The target was a polymer-forming cytoskeletal protein from Pseudomonadota, or possibly one domain of it.

Target sequence: MSIDGYFDINIKTPLGEKFATLHLISAGNDLTGEFITTKATFPINGSIDGNQITFTTQISISMGEINAQISGEVTEEGFSGEAKVLFGKLPIQGTRKPQI

Starting minibinder sequence: SRALRAAKRFLRALKKNKDKLSPSRYDWIRDSVEMMIEFLEKGSSYPRRVVLREAKFAMKYILEIVKDHPELKKEAEKLLKEIEKAQ

This is the structural model for those sequences.
Amino acid sequence: MSIDGYFDINIKTPLGEKFATLHLISAGNDLTGEFITTKATFPINGSIDGNQITFTTQISISMGEINAQISGEVTEEGFSGEAKVLFGKLPIQGTRKPQI
Amino acid sequence: SRALRAAKRFLRALKKNKDKLSPSRYDWIRDSVEMMIEFLEKGSSYPRRVVLREAKFAMKYILEIVKDHPELKKEAEKLLKEIEKAQ
Repeated sequence: MSIDGYFDINIKTPLGEKFATLHLISAGNDLTGEFITTKATFPINGSIDGNQITFTTQISISMGEINAQISGEVTEEGFSGEAKVLFGKLPIQGTRKPQI
Repeated sequence: SRALRAAKRFLRALKKNKDKLSPSRYDWIRDSVEMMIEFLEKGSSYPRRVVLREAKFAMKYILEIVKDHPELKKEAEKLLKEIEKAQ
């Protein structure tokens, strides 16, 4: 199972669900890629340990962008994890997009 | 500090009004504010300006969640003002 790919992700917030696309690119234990929203695309930088990933990026909220640490598990079906900010956590689930 | 006292006052109002919020909204707000209180009371490894900036962002988000609940809105606005004054 490869870490690499595109994932349609759903971030559950107290104000509702937010959707984005996660593009993961692995190089050994290093993780790069993009966090893609309707408003902007942000780079990601992080690490890989087996099927577990951790990376940082920016998340858009109603009052602007904040830095977040995202961690979770990648499978053939998708991604399951959370976004952590200084004063909060947001569950994240995602499905792997089919390659064409 | 005034921000610490305002945060404790907001937490009391939140608990009093628990039934007016969904469980997920209540839990999220409670956890966020309890962490603010811990950092304001006991300090943290983060610079004070970072803690206050992040508390400001969190309180703006919380205010949107509680804006239709008068007691919570009022106490959230008071807390936000004290965080801004402390910057």

All structures were predicted, and every effect came from comparing modelled interfaces rather than from measurement.

The first mutant, with valine in place of binder Ile65 in helix 3, underperformed the starting design in silico. Neither could be placed reliably on the target, so contacts offered no explanation.

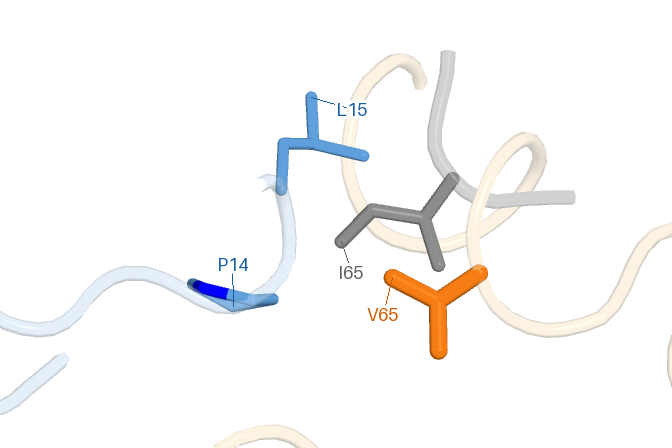
Valine in place of binder Ile65 near target Pro14 and Leu15, with the old side chain gray, the new one orange and target residues blue. Throughout, dashed lines are the polar contacts of just the one model drawn; the text counts only contacts that most of the models share.

Tyrosine in place of binder Glu54, also in helix 3, was computed to be unfavorable. Exchanging the acid for an aromatic ring left the binding mode unresolved.

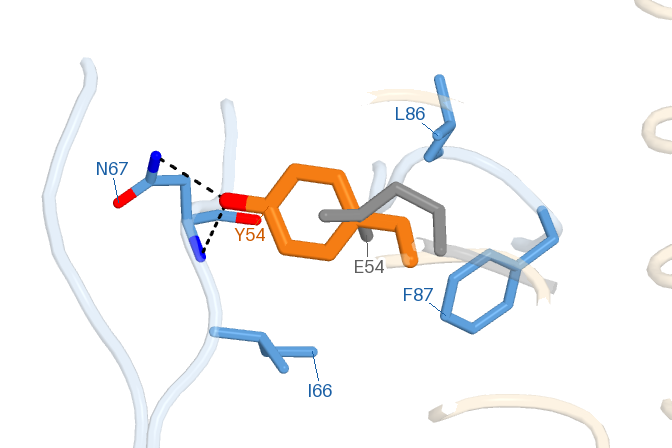
Tyrosine in place of binder Glu54, with target Ile66, Asn67, Leu86 and Phe87.

With glutamate in place of binder Trp28, predicted binding was weaker. Helix 2 lost a large nonpolar surface and gained a charge, but no dependable pose linked this to a contact.

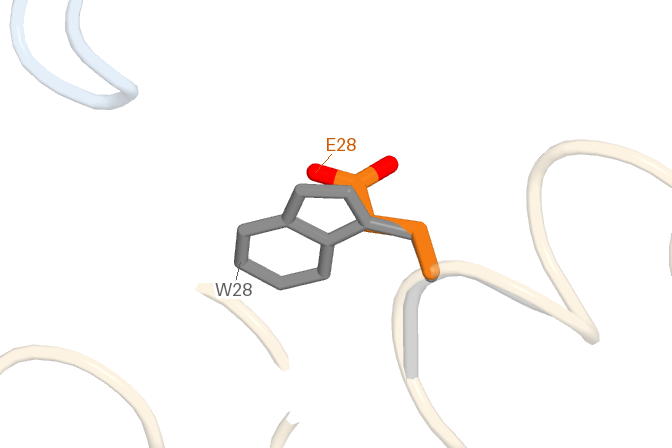
Glutamate in place of binder Trp28, with the old binder overlaid on the new pose and no target residue close enough to draw.

Tryptophan in place of binder Glu54 underperformed in silico. Like tyrosine, this larger ring did not settle the binder on the target.

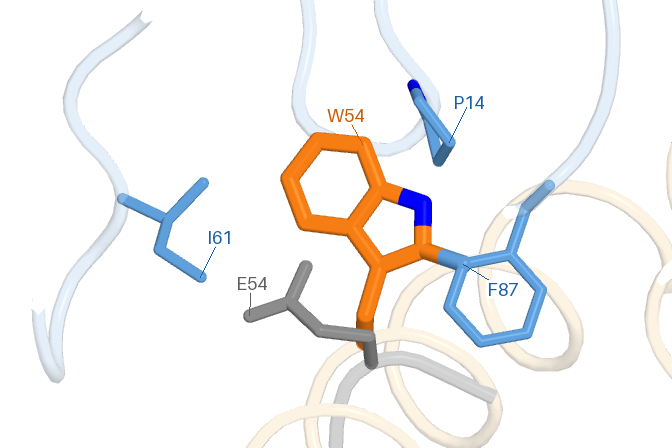
Tryptophan in place of binder Glu54 near target Pro14, Ile61 and Phe87, with the old binder overlaid on the new pose.

Lysine in place of binder Glu54, together with glycine in place of Glu64, was computed to be unfavorable. Helix 3 lost two acidic side chains, but the pose stayed uncertain and their effects could not be separated. The starting design remained the running best.

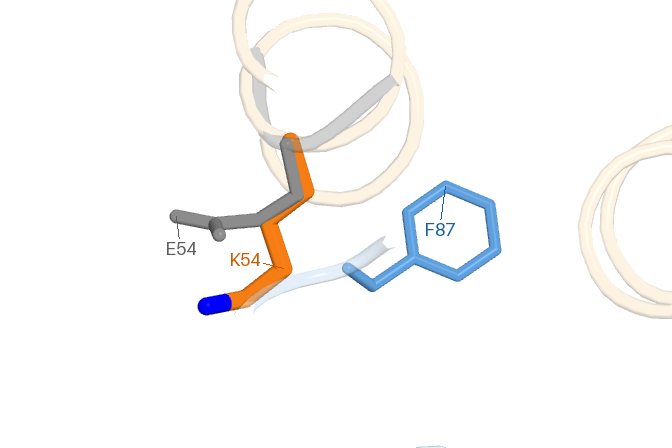
Lysine in place of binder Glu54 near target Phe87, with the old binder overlaid on the new pose.

Leucine in place of binder Phe10 improved the modelled interface, and this mutant became the running best. The binder now adopted a defined pose, although Leu10, in helix 1, made no consistent contact with the target. The effect was presumably indirect, perhaps through the packing of the helices against one another.

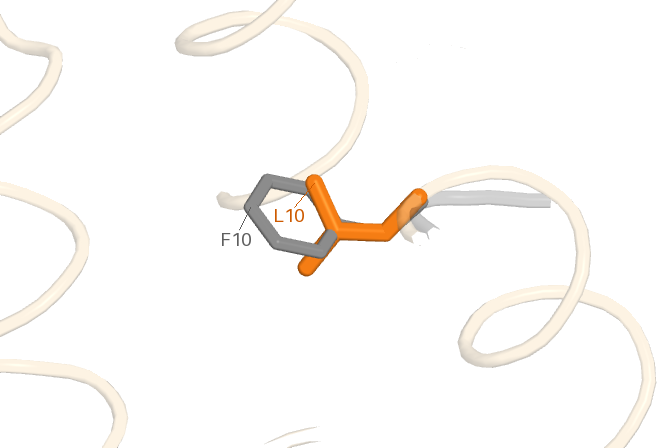
Leucine in place of binder Phe10, with the old binder overlaid on the new pose and no target residue within drawing range.

A mutant with serine in place of binder Phe39, glutamate in place of Tyr46 and glycine in place of Glu54 outperformed the running best in silico, and all three substitutions were kept. Ser39 in helix 2 still lay against target Phe87. Loop residue 46 now only grazed target Leu86, and position 54 largely withdrew from target Leu86 and Phe87. Binder Phe57 shifted from target Met63 to Val85. Smaller side chains may have made room for the target's hydrophobic Leu86–Phe87 loop, but no single substitution could be credited.

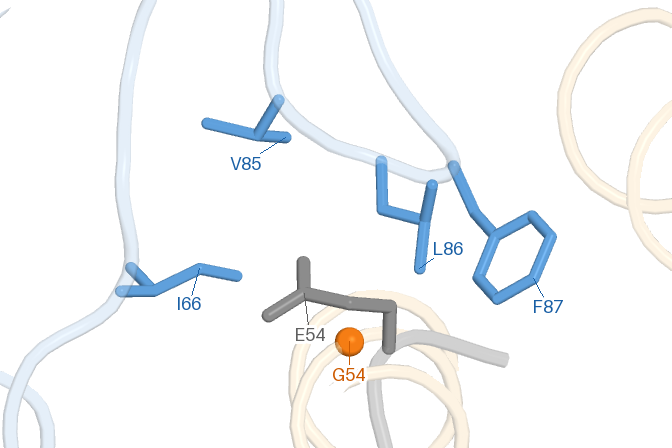
Glycine in place of binder Glu54, with target Ile66, Val85, Leu86 and Phe87.

Predicted binding was far weaker with serine in place of binder Met36. The methionine, in helix 2, had packed against target Phe87, and without it no reliable pose remained. A short polar side chain probably could not supply the nonpolar surface this ring needed.

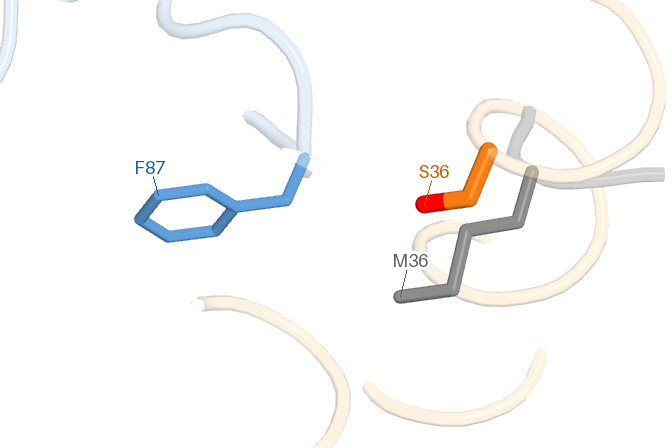
Serine in place of binder Met36, beside target Phe87.

Leucine in place of binder Ser24 left the modelled interface essentially unchanged and was not retained. Unlike the serine, it reached the target from helix 2, meeting Pro14 and Pro91. Binder Arg25, Trp28 and Met35 gained packing against target Pro14, Lys89 and Gly88, respectively. However, Trp28 lost its hydrogen bond to the target Lys89 backbone, and binder Phe57 and Tyr61 lost their packing against target Val85 and Thr13. Gains and losses appeared to cancel.

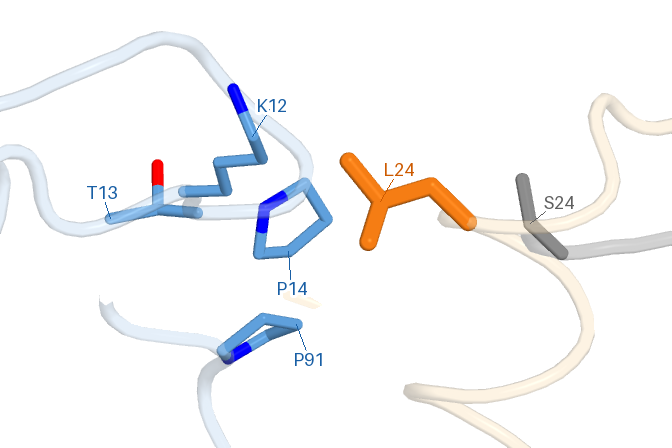
Leucine in place of binder Ser24, with target Lys12, Thr13, Pro14 and Pro91.

The modelled interface deteriorated with lysine in place of both binder Val51 and Phe57, in helix 3. Val51 had packed against target Leu86 and Phe87, which Lys51 scarcely reached. Phe57 had rested on target Ile61, Ile66 and Val85, whereas Lys57 only brushed Met63, Glu65 and Ile66. Binder Arg25 gained contact with target Pro14, and binder Tyr61 a hydrogen bond to target Thr13. The lost hydrophobic packing plausibly outweighed these gains, though neither lysine could be blamed alone.

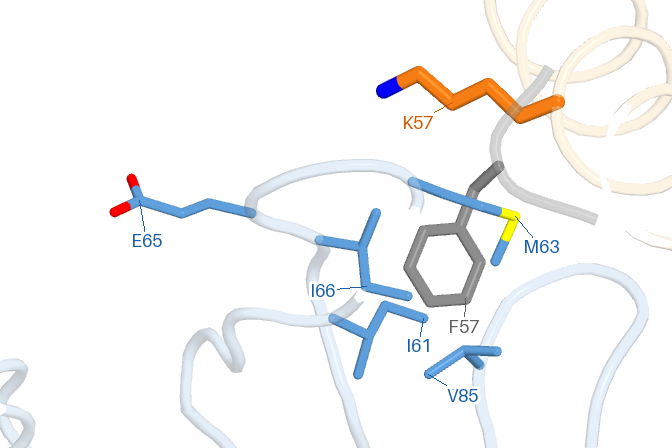
Lysine in place of binder Phe57, with target Ile61, Met63, Glu65, Ile66 and Val85.

A mutant carrying isoleucine in place of binder Trp28, phenylalanine in place of Arg53 and serine in place of Tyr61 underperformed by a wide margin in silico. Its pose could no longer be assigned. Trp28 had packed against target Pro14 and Leu90 and hydrogen-bonded to the Lys89 backbone, while Tyr61 had covered target Thr13, Pro14 and Leu15. Arg53 had been marginal, skimming target Met63 and Glu65. Removing both rings around Pro14 was a likely cause, although the substitutions were not separated.

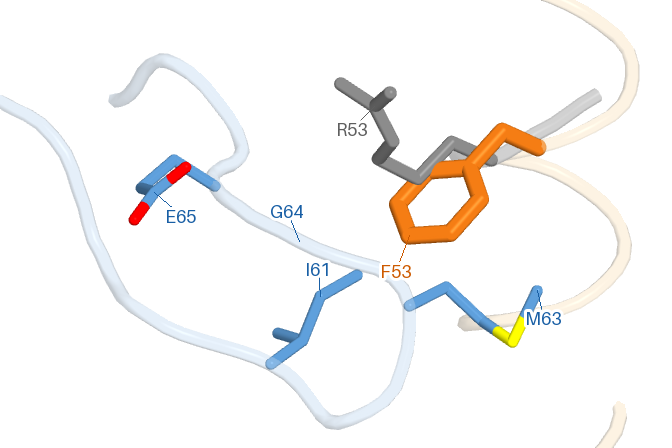
Phenylalanine in place of binder Arg53 near target Ile61, Met63, Gly64 and Glu65, with the mutant overlaid on the earlier pose.

Leucine in place of binder Ser24, combined with isoleucine in place of Leu40, was computed to be favorable and gave a new running best. Leu24 packed against target Lys12, Pro14 and Pro91, and binder Arg25, Trp28 and Met35 gained contacts with target Pro14, Lys89 and Lys84, respectively. The Trp28 hydrogen bond was lost, as was the packing of binder Val51 on target Leu86 and of binder Phe57 on target Val85. Neither residue at position 40 touched the target consistently. Since Leu24 alone had been neutral, Ile40 evidently helped in this pairing, perhaps by adjusting the seating of helix 2.

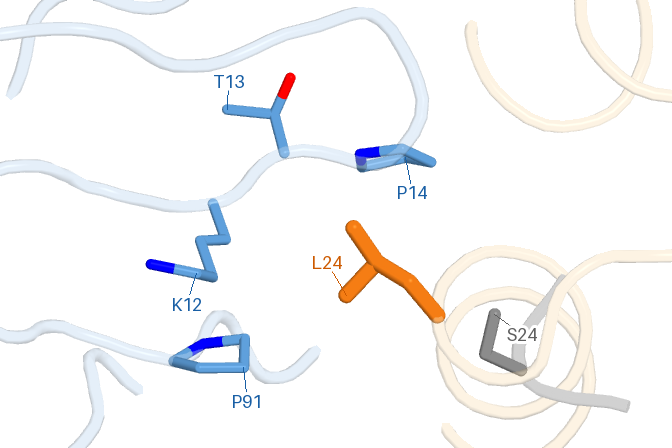
Leucine in place of binder Ser24 in the double mutant, with target Lys12, Thr13, Pro14 and Pro91.

On this background, valine in place of binder Ile65 gave weaker predicted binding. Both side chains touched target Pro14, but binder Leu24 lost its own contact with that proline. The shorter valine may have loosened the nonpolar cluster around it.

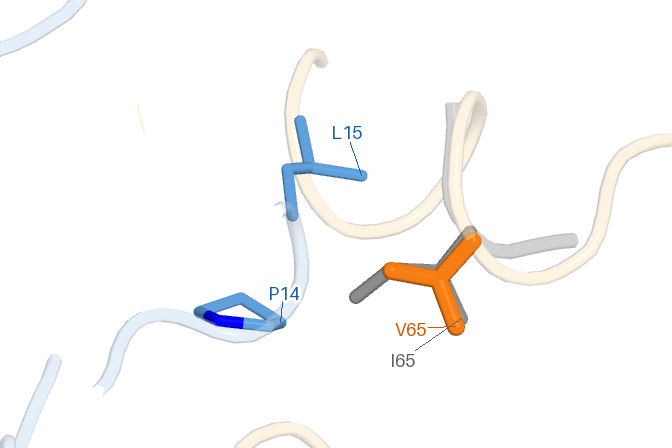
Valine in place of binder Ile65, with target Pro14 and Leu15.

The modelled interface improved with phenylalanine in place of binder Trp28, which was carried forward. The smaller ring kept target Pro14 and Leu90 while giving up Gly88 and Lys89. Tryptophan's hydrogen bond had already gone, so a compact, wholly nonpolar ring may have fitted better at little cost.

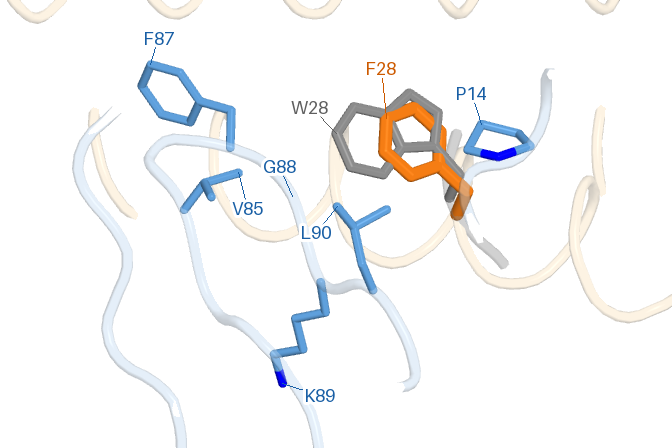
Phenylalanine in place of binder Trp28, with target Pro14, Val85, Phe87, Gly88, Lys89 and Leu90.

Lysine in place of binder Phe57, as a single substitution, outperformed the running best in silico and replaced it. The phenylalanine had by then only a glancing contact with target Met63. Lysine packed against that residue, probably through its flexible aliphatic stem, and binder Phe28 gained contact with target Gly88. The contrast with the earlier double lysine mutant could reflect the retention of binder Val51, or the ring having less packing to lose.

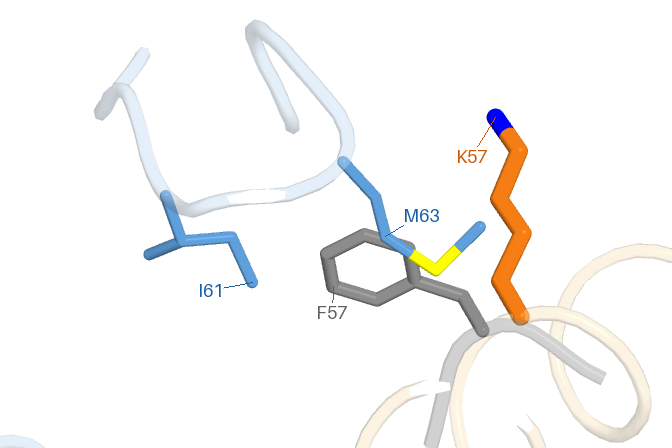
Lysine in place of binder Phe57, with target Ile61 and Met63.

Threonine in place of binder Asp31, with phenylalanine in place of Ser39, was computed to be unfavorable. Thr31 in helix 2 packed against target Lys89, which aspartate had hardly reached, but Phe39 made less contact with target Phe87 than serine had. Binder Leu24 lost target Pro14, and binder Met35 lost target Lys84 and Lys89. The bulky ring may have displaced helix 2, although a cost from removing the acid near Lys89 could not be excluded.

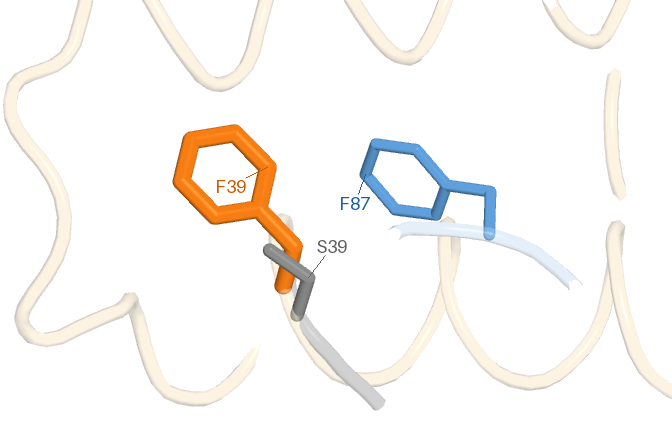
Phenylalanine in place of binder Ser39, beside target Phe87.

The best design overall carried Leu10, Leu24, Phe28, Ser39, Ile40, Glu46, Gly54 and Lys57. It far outperformed the starting design in silico, and its interface was predicted with confidence.

Final sequence: SRALRAAKRLLRALKKNKDKLSPLRYDFIRDSVEMMIESIEKGSSEPRRVVLRGAKKAMKYILEIVKDHPELKKEAEKLLKEIEKAQ

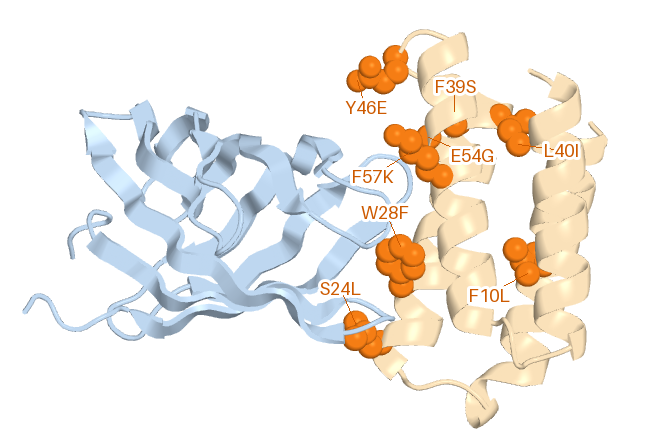
The final complex, with the target pale blue, the binder pale orange and the substituted side chains as orange spheres.

The predictions favored enclosing two nonpolar loop residues of the target, Phe87 and Pro14, with binder helices 2 and 3. Target Phe87 was surrounded by binder Met35, Met36, Ser39, Val51 and Ala55, and its backbone hydrogen-bonded to binder Ser32. Here the models preferred a long hydrophobic side chain at binder position 36 and, on evidence from combined substitutions only, small residues at 39 and 54 and a nonpolar one at 51.

Target Pro14 was covered by binder Leu24, Arg25, Phe28, Tyr61 and Ile65, with hydrogen bonds from Arg25 to its backbone and from Tyr61 to target Thr13. This patch favored aromatic rings at binder positions 28 and 61, with phenylalanine over tryptophan at 28, and isoleucine over valine at 65. At the edge, binder Lys57 and Lys60 lay against target Met63, while Leu10 and Ile40 appeared to help indirectly.

The predictions disfavored a short polar residue at binder position 36, stripping the rings from around target Pro14 and, less certainly, adding bulk or charge beside target Phe87.